The target is uS9, a protein of the bacterial small ribosomal subunit. The site is a largely helical surface, with hydrophobic side chains bordered by charged ones. Computation alone supplies the structures and decides whether a change helps, harms or leaves binding as it was; nothing is measured.

Target sequence: MASRRPVYATGKRKEAVAKLWLIPGGTGKEDINGRGMLDYFGRESLIILIKQPLVAAELEGKFDIKANLLGGGKSGQAGALRLAIARALVKHNPELKPLMRQNGFLTRDAREVERKKYGQPKARKRFQFSKR

Starting design, a 93-residue minibinder: DKLWRYLKRQLEELKEEMKKRGASSSEIRLFRFLEYIFAVIVAHDGHDDHHDDDDDDDDDDDDDDSDHSELKQLVRFLRSIIRQLREKLRRRQ

A model of the two together, with the target as the first chain:
């Protein structure tokens, strides 16, 4: 029987860790630490942030979401889960990688790109994308 | 506020374009999600109530994600999806 294997991915943001199983062909079921997504997070803005990769790819409702979240607060956990979803979508369909990247869904923390601005001695000479 | 008024106008123009061209069910569903995002943005902005007139966007974006950063991300996302849907409609010529 082909095909409905879960796509596993993780995401981290600050202290929060998300372990995600994204199940193709689902009915849009959501299981976050054993609870519904809105029940767990309590804020619709967080739900929208979490679902951004799915909505941008026009795949909302096409997957079941099962996630275990650890650490941090609800906002950090939402960011970790969003990253995990983006990673799982790219595993499932590599053609989505440019879309995820240009929307910033694959970046854990913008500060990784900005470190050279702090006048740290030894800023690397590589041509990283500096923020303008 | 000028920004959300602009976004509301963009949504209305997009809705009219969809009526003229006959949108697919997936395009209609995406537009409904746009309306949902917009309603959440307005509700959360109205929850703070007042205009964030002294809001400084220069607050150093690399300083990270505050709760106001959530709204900023939602607005960017809304604009991104509007553009995506317009492009799909244009290609349907």
């Amino acid at each position: 029987m082909a095909s409905r294997r879960p796509v596993y991915a993780t995401g981290k943001r600050k202290e929060a860790v998300a372990k995600l199983w994204l199940i193709p062909g689902g009915t849009g079921k959501e299981d976050i630490n054993g609870r519904g997504m809105l029940d767990y997070f309590g804020r619709e803005s967080l739900i929208i942030l979490i679902k951004q990769p799915l909505v941008a790819a026009e795949l909302e409702g096409k997957f079941d979401i099962k996630a275990n979240l650890l650490g941090g607060g609800k906002s950090g956990q939402a960011g970790a889960l969003r990253l995990a979803i983006a990673r799982a979508l790219v595993k499932h369909n590599p053609e989505l990688k440019p879309l995820m990247r240009q929307n910033g869904f694959l970046t854990r923390d913008a500060r990784e790109v900005e470190r050279k601005k702090y006048g740290q001695p030894k800023a690397r000479k590589r041509f990283q994308f500096s923020k303008r | 506020d000028k920004l959300w008024r602009y976004l509301k106008r963009q949504l209305e123009e997009l809705k009219e374009e969809m009526k003229k061209r006959g949108a697919s069910s997936s395009e209609i569903r995406l537009f409904r999600f746009l309306e949902y995002i917009f309603a959440v943005i307005v509700a959360h902005d109205g929850h703070d109530d007042h205009h964030d007139d002294d809001d400084d966007d220069d607050d150093d974006d690399d300083d990270d994600d505050s709760d106001h950063s959530e709204l900023k991300q939602l607005v960017r996302f809304l604009r991104s999806i509007i553009r995506q849907l317009r492009e799909k409609l244009r290609r349907r010529q």

The binder's second helix lies along target Glu44, Ser45, Ile48 and Val55, while its third runs from target Arg43 past Leu49 and Phe105 to Glu58. Each variant is built on and compared with the parent, the best design so far.

With Phe33Asn and Phe77Leu, computed binding drops sharply, and no reliable complex emerges. In the parent, Phe33 covers target Ile48, Val55 and Glu60, and Phe77 meets target Gln52, Val55 and Phe105. Replacing both rings probably strips the cover from this hydrophobic patch.

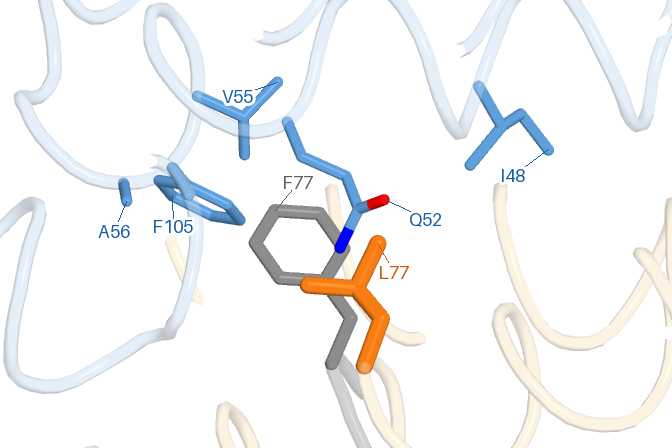
Phe77Leu near target Ile48, Val55 and Phe105, with the old side chain gray, the new one orange and target residues blue. Each close-up shows one of several predicted models, with close polar atoms joined by dashes; the text goes by what most predictions agree on, which may be fewer bonds.

Leu30Phe, Tyr36Ala and Ile37Val are predicted to diminish binding greatly, leaving the pose uncertain. Binder Tyr36 and Ile37 both lean on target Ile48, so shrinking them may hollow out the interface. A ring at position 30 could also crowd target Glu58.

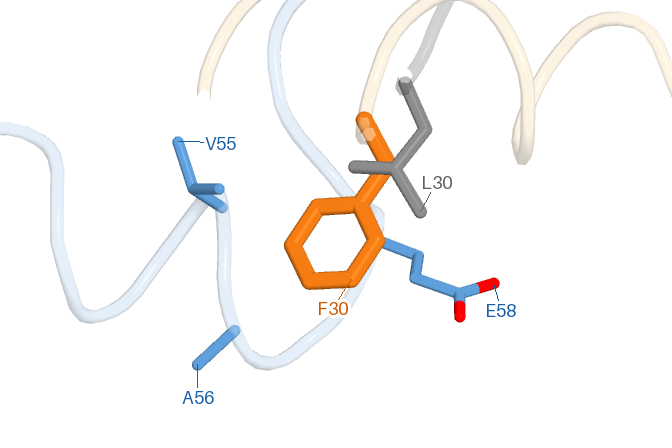
Leu30Phe beside target Val55, Ala56 and Glu58.

Combining Phe33Met, Asp67Asn and Glu70Leu leaves computed binding about level. Binder position 70 trades a salt bridge with target Arg43 and hydrogen bonds to Ser45 and Ser75 for packing on Ser45, Leu46 and Leu49. The binder's Asn67 hydrogen-bonds to target Arg43, while its Met33 loses target Ile48. Gains and losses may cancel, and the parent stays.

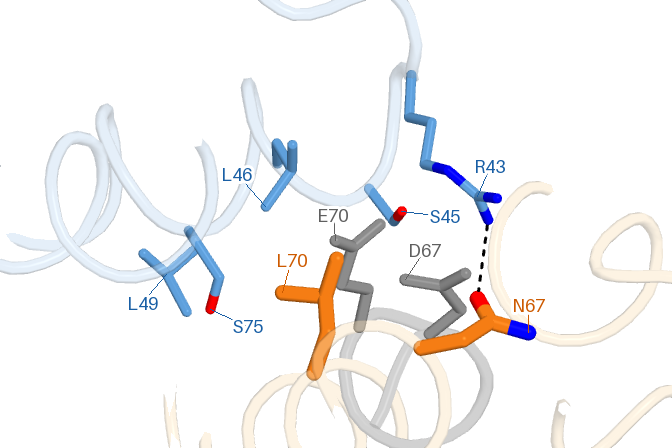
Glu70Leu and Asp67Asn with target Arg43, Ser45, Leu46 and Leu49.

The variant with Leu74Thr and Gln84Glu is predicted to bind worse. Binder Leu74 rests on target Ser45, Ile48 and Leu49, whereas the smaller, polar threonine only grazes the surface. Binder Glu84 gives up hydrogen bonds to target Glu58 and the Ala56 backbone, perhaps repelled by the nearby acid.

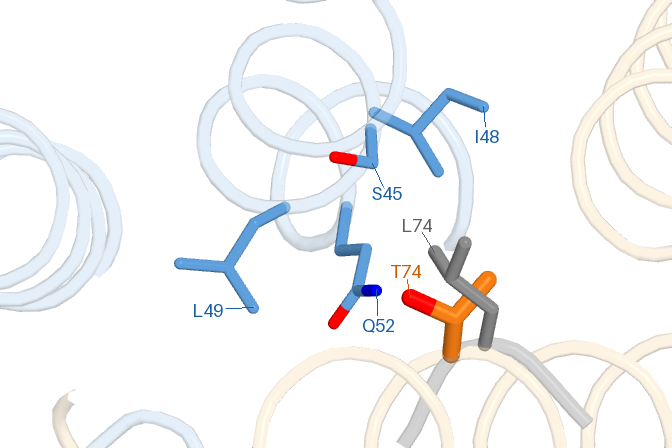
Leu74Thr facing target Ser45, Ile48, Leu49 and Gln52.

Under Asp62Arg, Glu70Gln and Lys88Tyr, the modelled interaction gets much weaker, with no dependable pose. Binder Asp62 has no lasting contact, but the other changes remove the salt bridges to target Arg43 and Glu58, plausibly loosening the third helix at both ends.

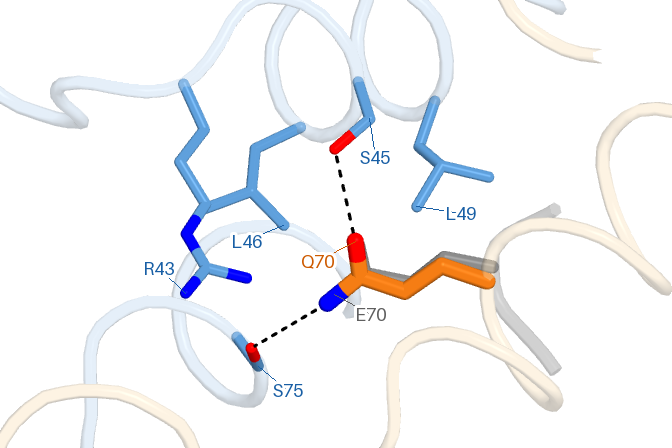
Glu70Gln near target Arg43, Ser45 and Ser75.

Leu3Val, Glu70Val and Gln73Asp are predicted to boost binding, and this variant becomes the parent. Binder Val3 lies outside the interface, and Val70 packs on target Ser45, Leu46 and Leu49, as leucine did. Where binder Gln73 simply rested on target Leu49, aspartate hydrogen-bonds to Gln52 and forms a salt bridge with Arg82. Hydrophobic cover and a matched charge may both contribute.

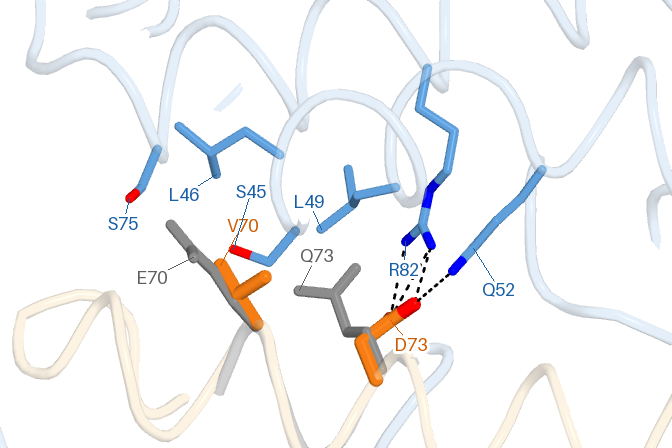
Glu70Val and Gln73Asp with target Leu46, Leu49, Gln52 and Arg82, the old binder laid onto the new pose.

Asp55Trp with Arg76Gln makes little difference to computed binding, so neither is kept. Neither binder position holds a steady contact before or after, although the pose moves enough to separate binder Phe33 from target Ile48 and binder Gln84 from target Ala56.

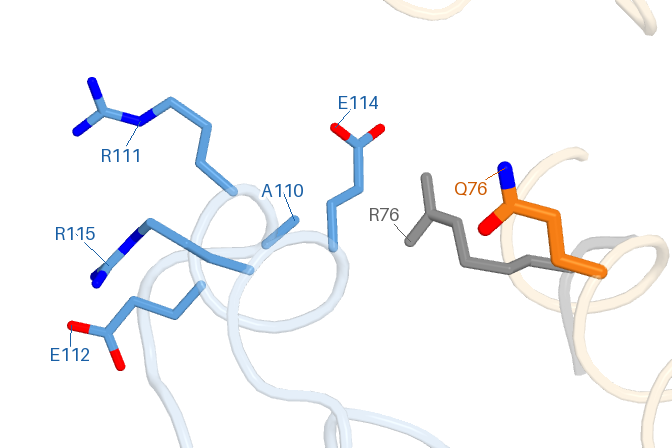
Arg76Gln with the target stretch from Ala110 to Arg115.

For Asp1Val, Asp58Gly and Arg79Pro, computed binding goes down. Contacts offer no explanation, since none of these binder positions engages the target steadily. Proline lacks a backbone amide hydrogen, however, and may disrupt the third helix.

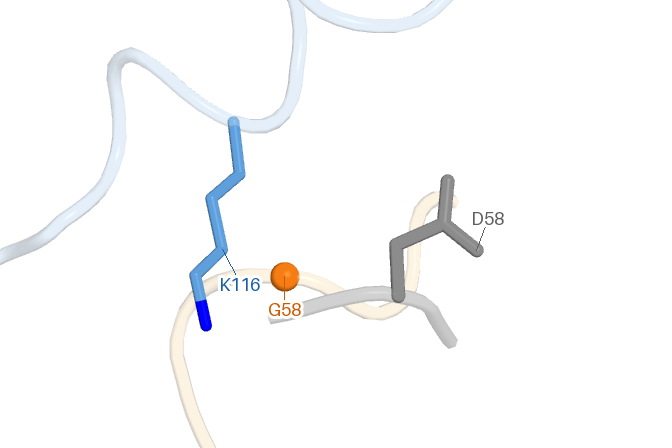
Asp58Gly and target Lys116, the old binder laid onto the new pose.

Leu30Glu and Leu74Phe give a variant predicted to bind far worse, without a trustworthy pose. Binder Leu30 sits against target Val55 and Glu58, an awkward place for an acid. Phenylalanine may also be too bulky where binder Leu74 meets target Ser45 and Ile48.

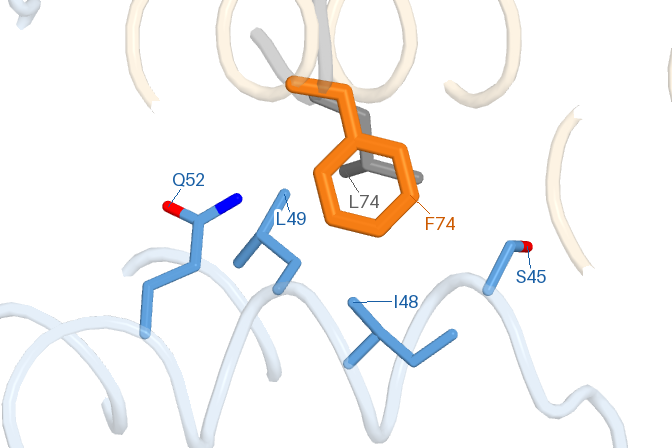
Leu74Phe beside target Ser45, Ile48 and Leu49.

With Asp58Glu, Ser69Arg and Gln84Arg, the modelled interaction gets stronger, and all three are carried forward. The contacts do not show why. Binder positions 58 and 69 make no steady contact, and Arg84 loses the hydrogen bond to target Ala56, only brushing Leu99 and Gln102. Binder Phe77 gains target Ala56, but it also did so in the Leu74Thr and Gln84Glu variant.

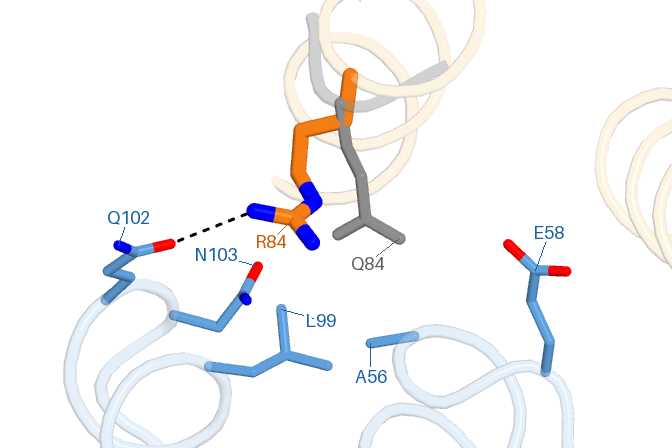
Gln84Arg among target Ala56, Glu58, Leu99 and Gln102.

Lys88Arg alone raises computed binding and joins the parent. Both side chains form a salt bridge with target Glu58, but arginine's flat guanidinium group may pair better with the carboxylate. The gain comes despite a lost hydrogen bond between binder Ser80 and target Asn103.

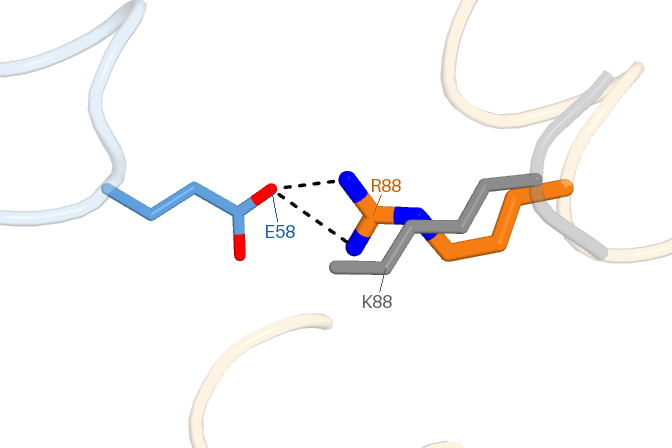
Lys88Arg opposite target Glu58.

Asp65Ala leaves the modelled interaction essentially unchanged and is set aside. Either side chain only skims target Ser75, so this binder charge appears dispensable.

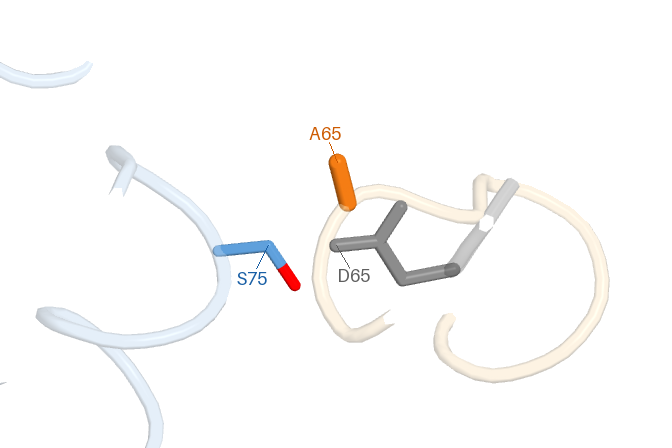
Asp65Ala near target Ser75.

The pair Asp67Arg and Leu74Ile is predicted to bind better, giving a new parent. Local contacts actually thin out: binder position 67 loses its salt bridge with target Arg43, and Ile74 keeps target Ser45 and Ile48 but not Leu49. The benefit may come from the shifted pose, in which binder Arg84 packs on target Ala56 and forms a salt bridge with Glu58.

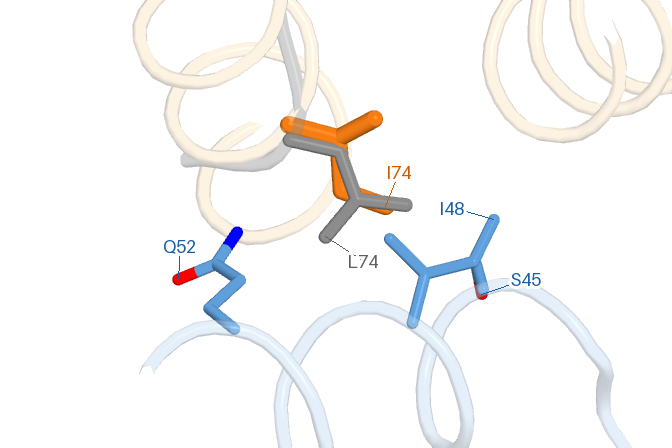
Leu74Ile with target Ser45, Ile48 and Gln52, the old binder laid onto the new pose.

Leu30Thr, Val40Ala and Asp52Glu are predicted to diminish binding severely. Binder Thr30 loses target Val55 and hardly reaches Glu58, while Ala40 keeps target Glu44 but loses Ser45 and Ile48. Binder position 52 stays out of contact, so reduced packing along the second helix is the likely cause.

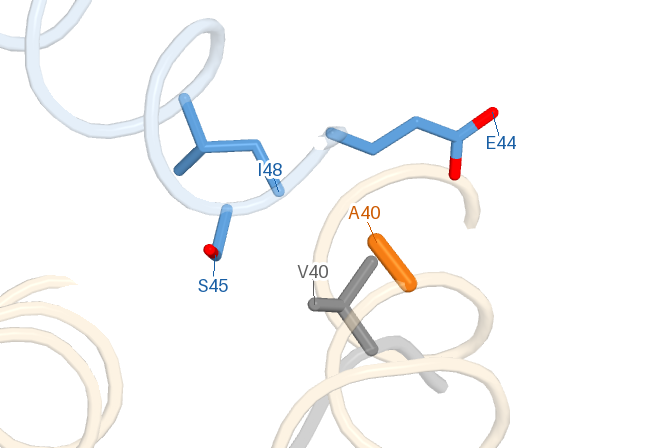
Val40Ala facing target Glu44, Ser45 and Ile48.

After Lys2Ala, Glu13Arg and His44Glu, computed binding holds roughly steady, and the parent stands. The first two lie off the interface. Binder position 44, out of steady contact in the parent, now hydrogen-bonds to target Ser45 and its backbone. Losing the contact of binder Phe33 with target Ile48, and the salt bridge of binder Arg84, may offset this.

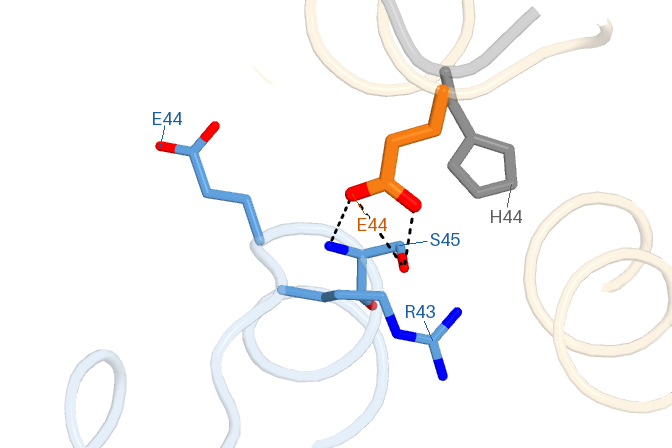
His44Glu with target Arg43, Glu44 and Ser45, the old binder laid onto the new pose.

Asp59Glu, Ile81Val and Arg88His make the modelled interaction weaker. Binder position 59 has no steady contact, and position 81 loses only a faint one with target Ala56. Histidine, shorter than arginine and mostly neutral, forfeits the salt bridge to target Glu58, probably the larger cost. Binder Ser26 also lets go of that glutamate, and binder Leu30 of target Val55.

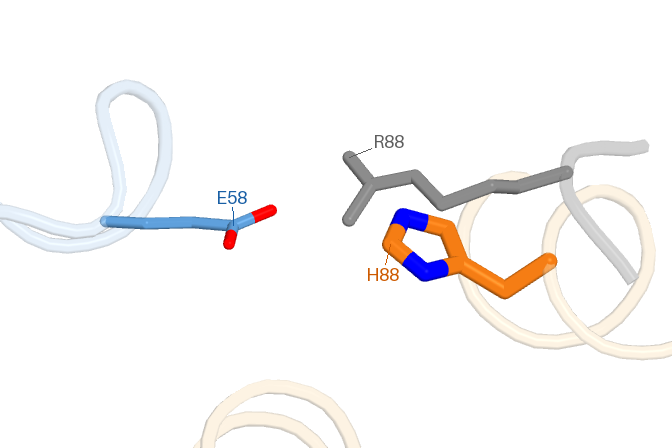
Arg88His opposite target Glu58.

Ile28Arg, Asp65Ala and Ser66Gly are predicted to preserve binding about as it is, and are not adopted. Binder positions 28 and 65 have no steady contact. Glycine removes the hydrogen bond from binder Ser66 to target Ser75, which apparently matters little.

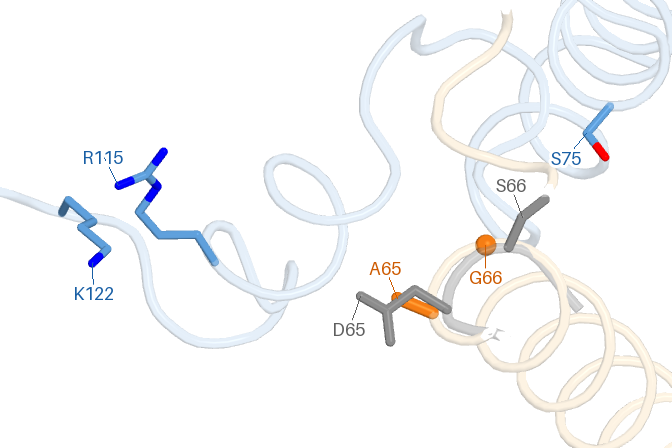
Ser66Gly and Asp65Ala with target Ser75, Arg115 and Lys122.

The best design overall carries Leu3Val, Asp58Glu, Asp67Arg, Ser69Arg, Glu70Val, Gln73Asp, Leu74Ile, Gln84Arg and Lys88Arg. It is predicted to bind far better than the start, with a confidently modelled interface.

Final sequence: DKVWRYLKRQLEELKEEMKKRGASSSEIRLFRFLEYIFAVIVAHDGHDDHHDDDDDDEDDDDDDDSRHRVLKDIVRFLRSIIRRLRERLRRRQ

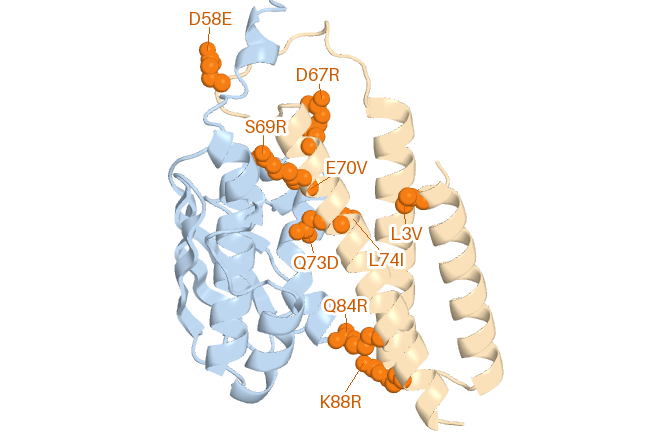
The final complex, with the target pale blue, the binder pale orange and side chains that differ from the start as orange spheres.

The predictions favor a binder that keeps target Ile48, Val55 and their neighbors well covered. Leu30, Phe33, Tyr36, Ile37, Val40 and Phe77 supply that cover, together with medium-sized aliphatic side chains at binder positions 70 and 74. Around this core they favor matched charges: aspartate at binder position 73 for target Arg82, and arginines at 84 and 88 for target Glu58. Only Lys88Arg is shown to improve computed binding on its own, so the other preferences are inferred from combined changes.

The same predictions argue against small or polar replacements in the core, extra bulk at binder positions 30 and 74, acids facing target Glu58, loss of the positive charge at binder position 88, and proline within the third helix. Peripheral contacts with target Arg43 and Ser75 appear negotiable, and in these models they are worth less than the hydrophobic packing.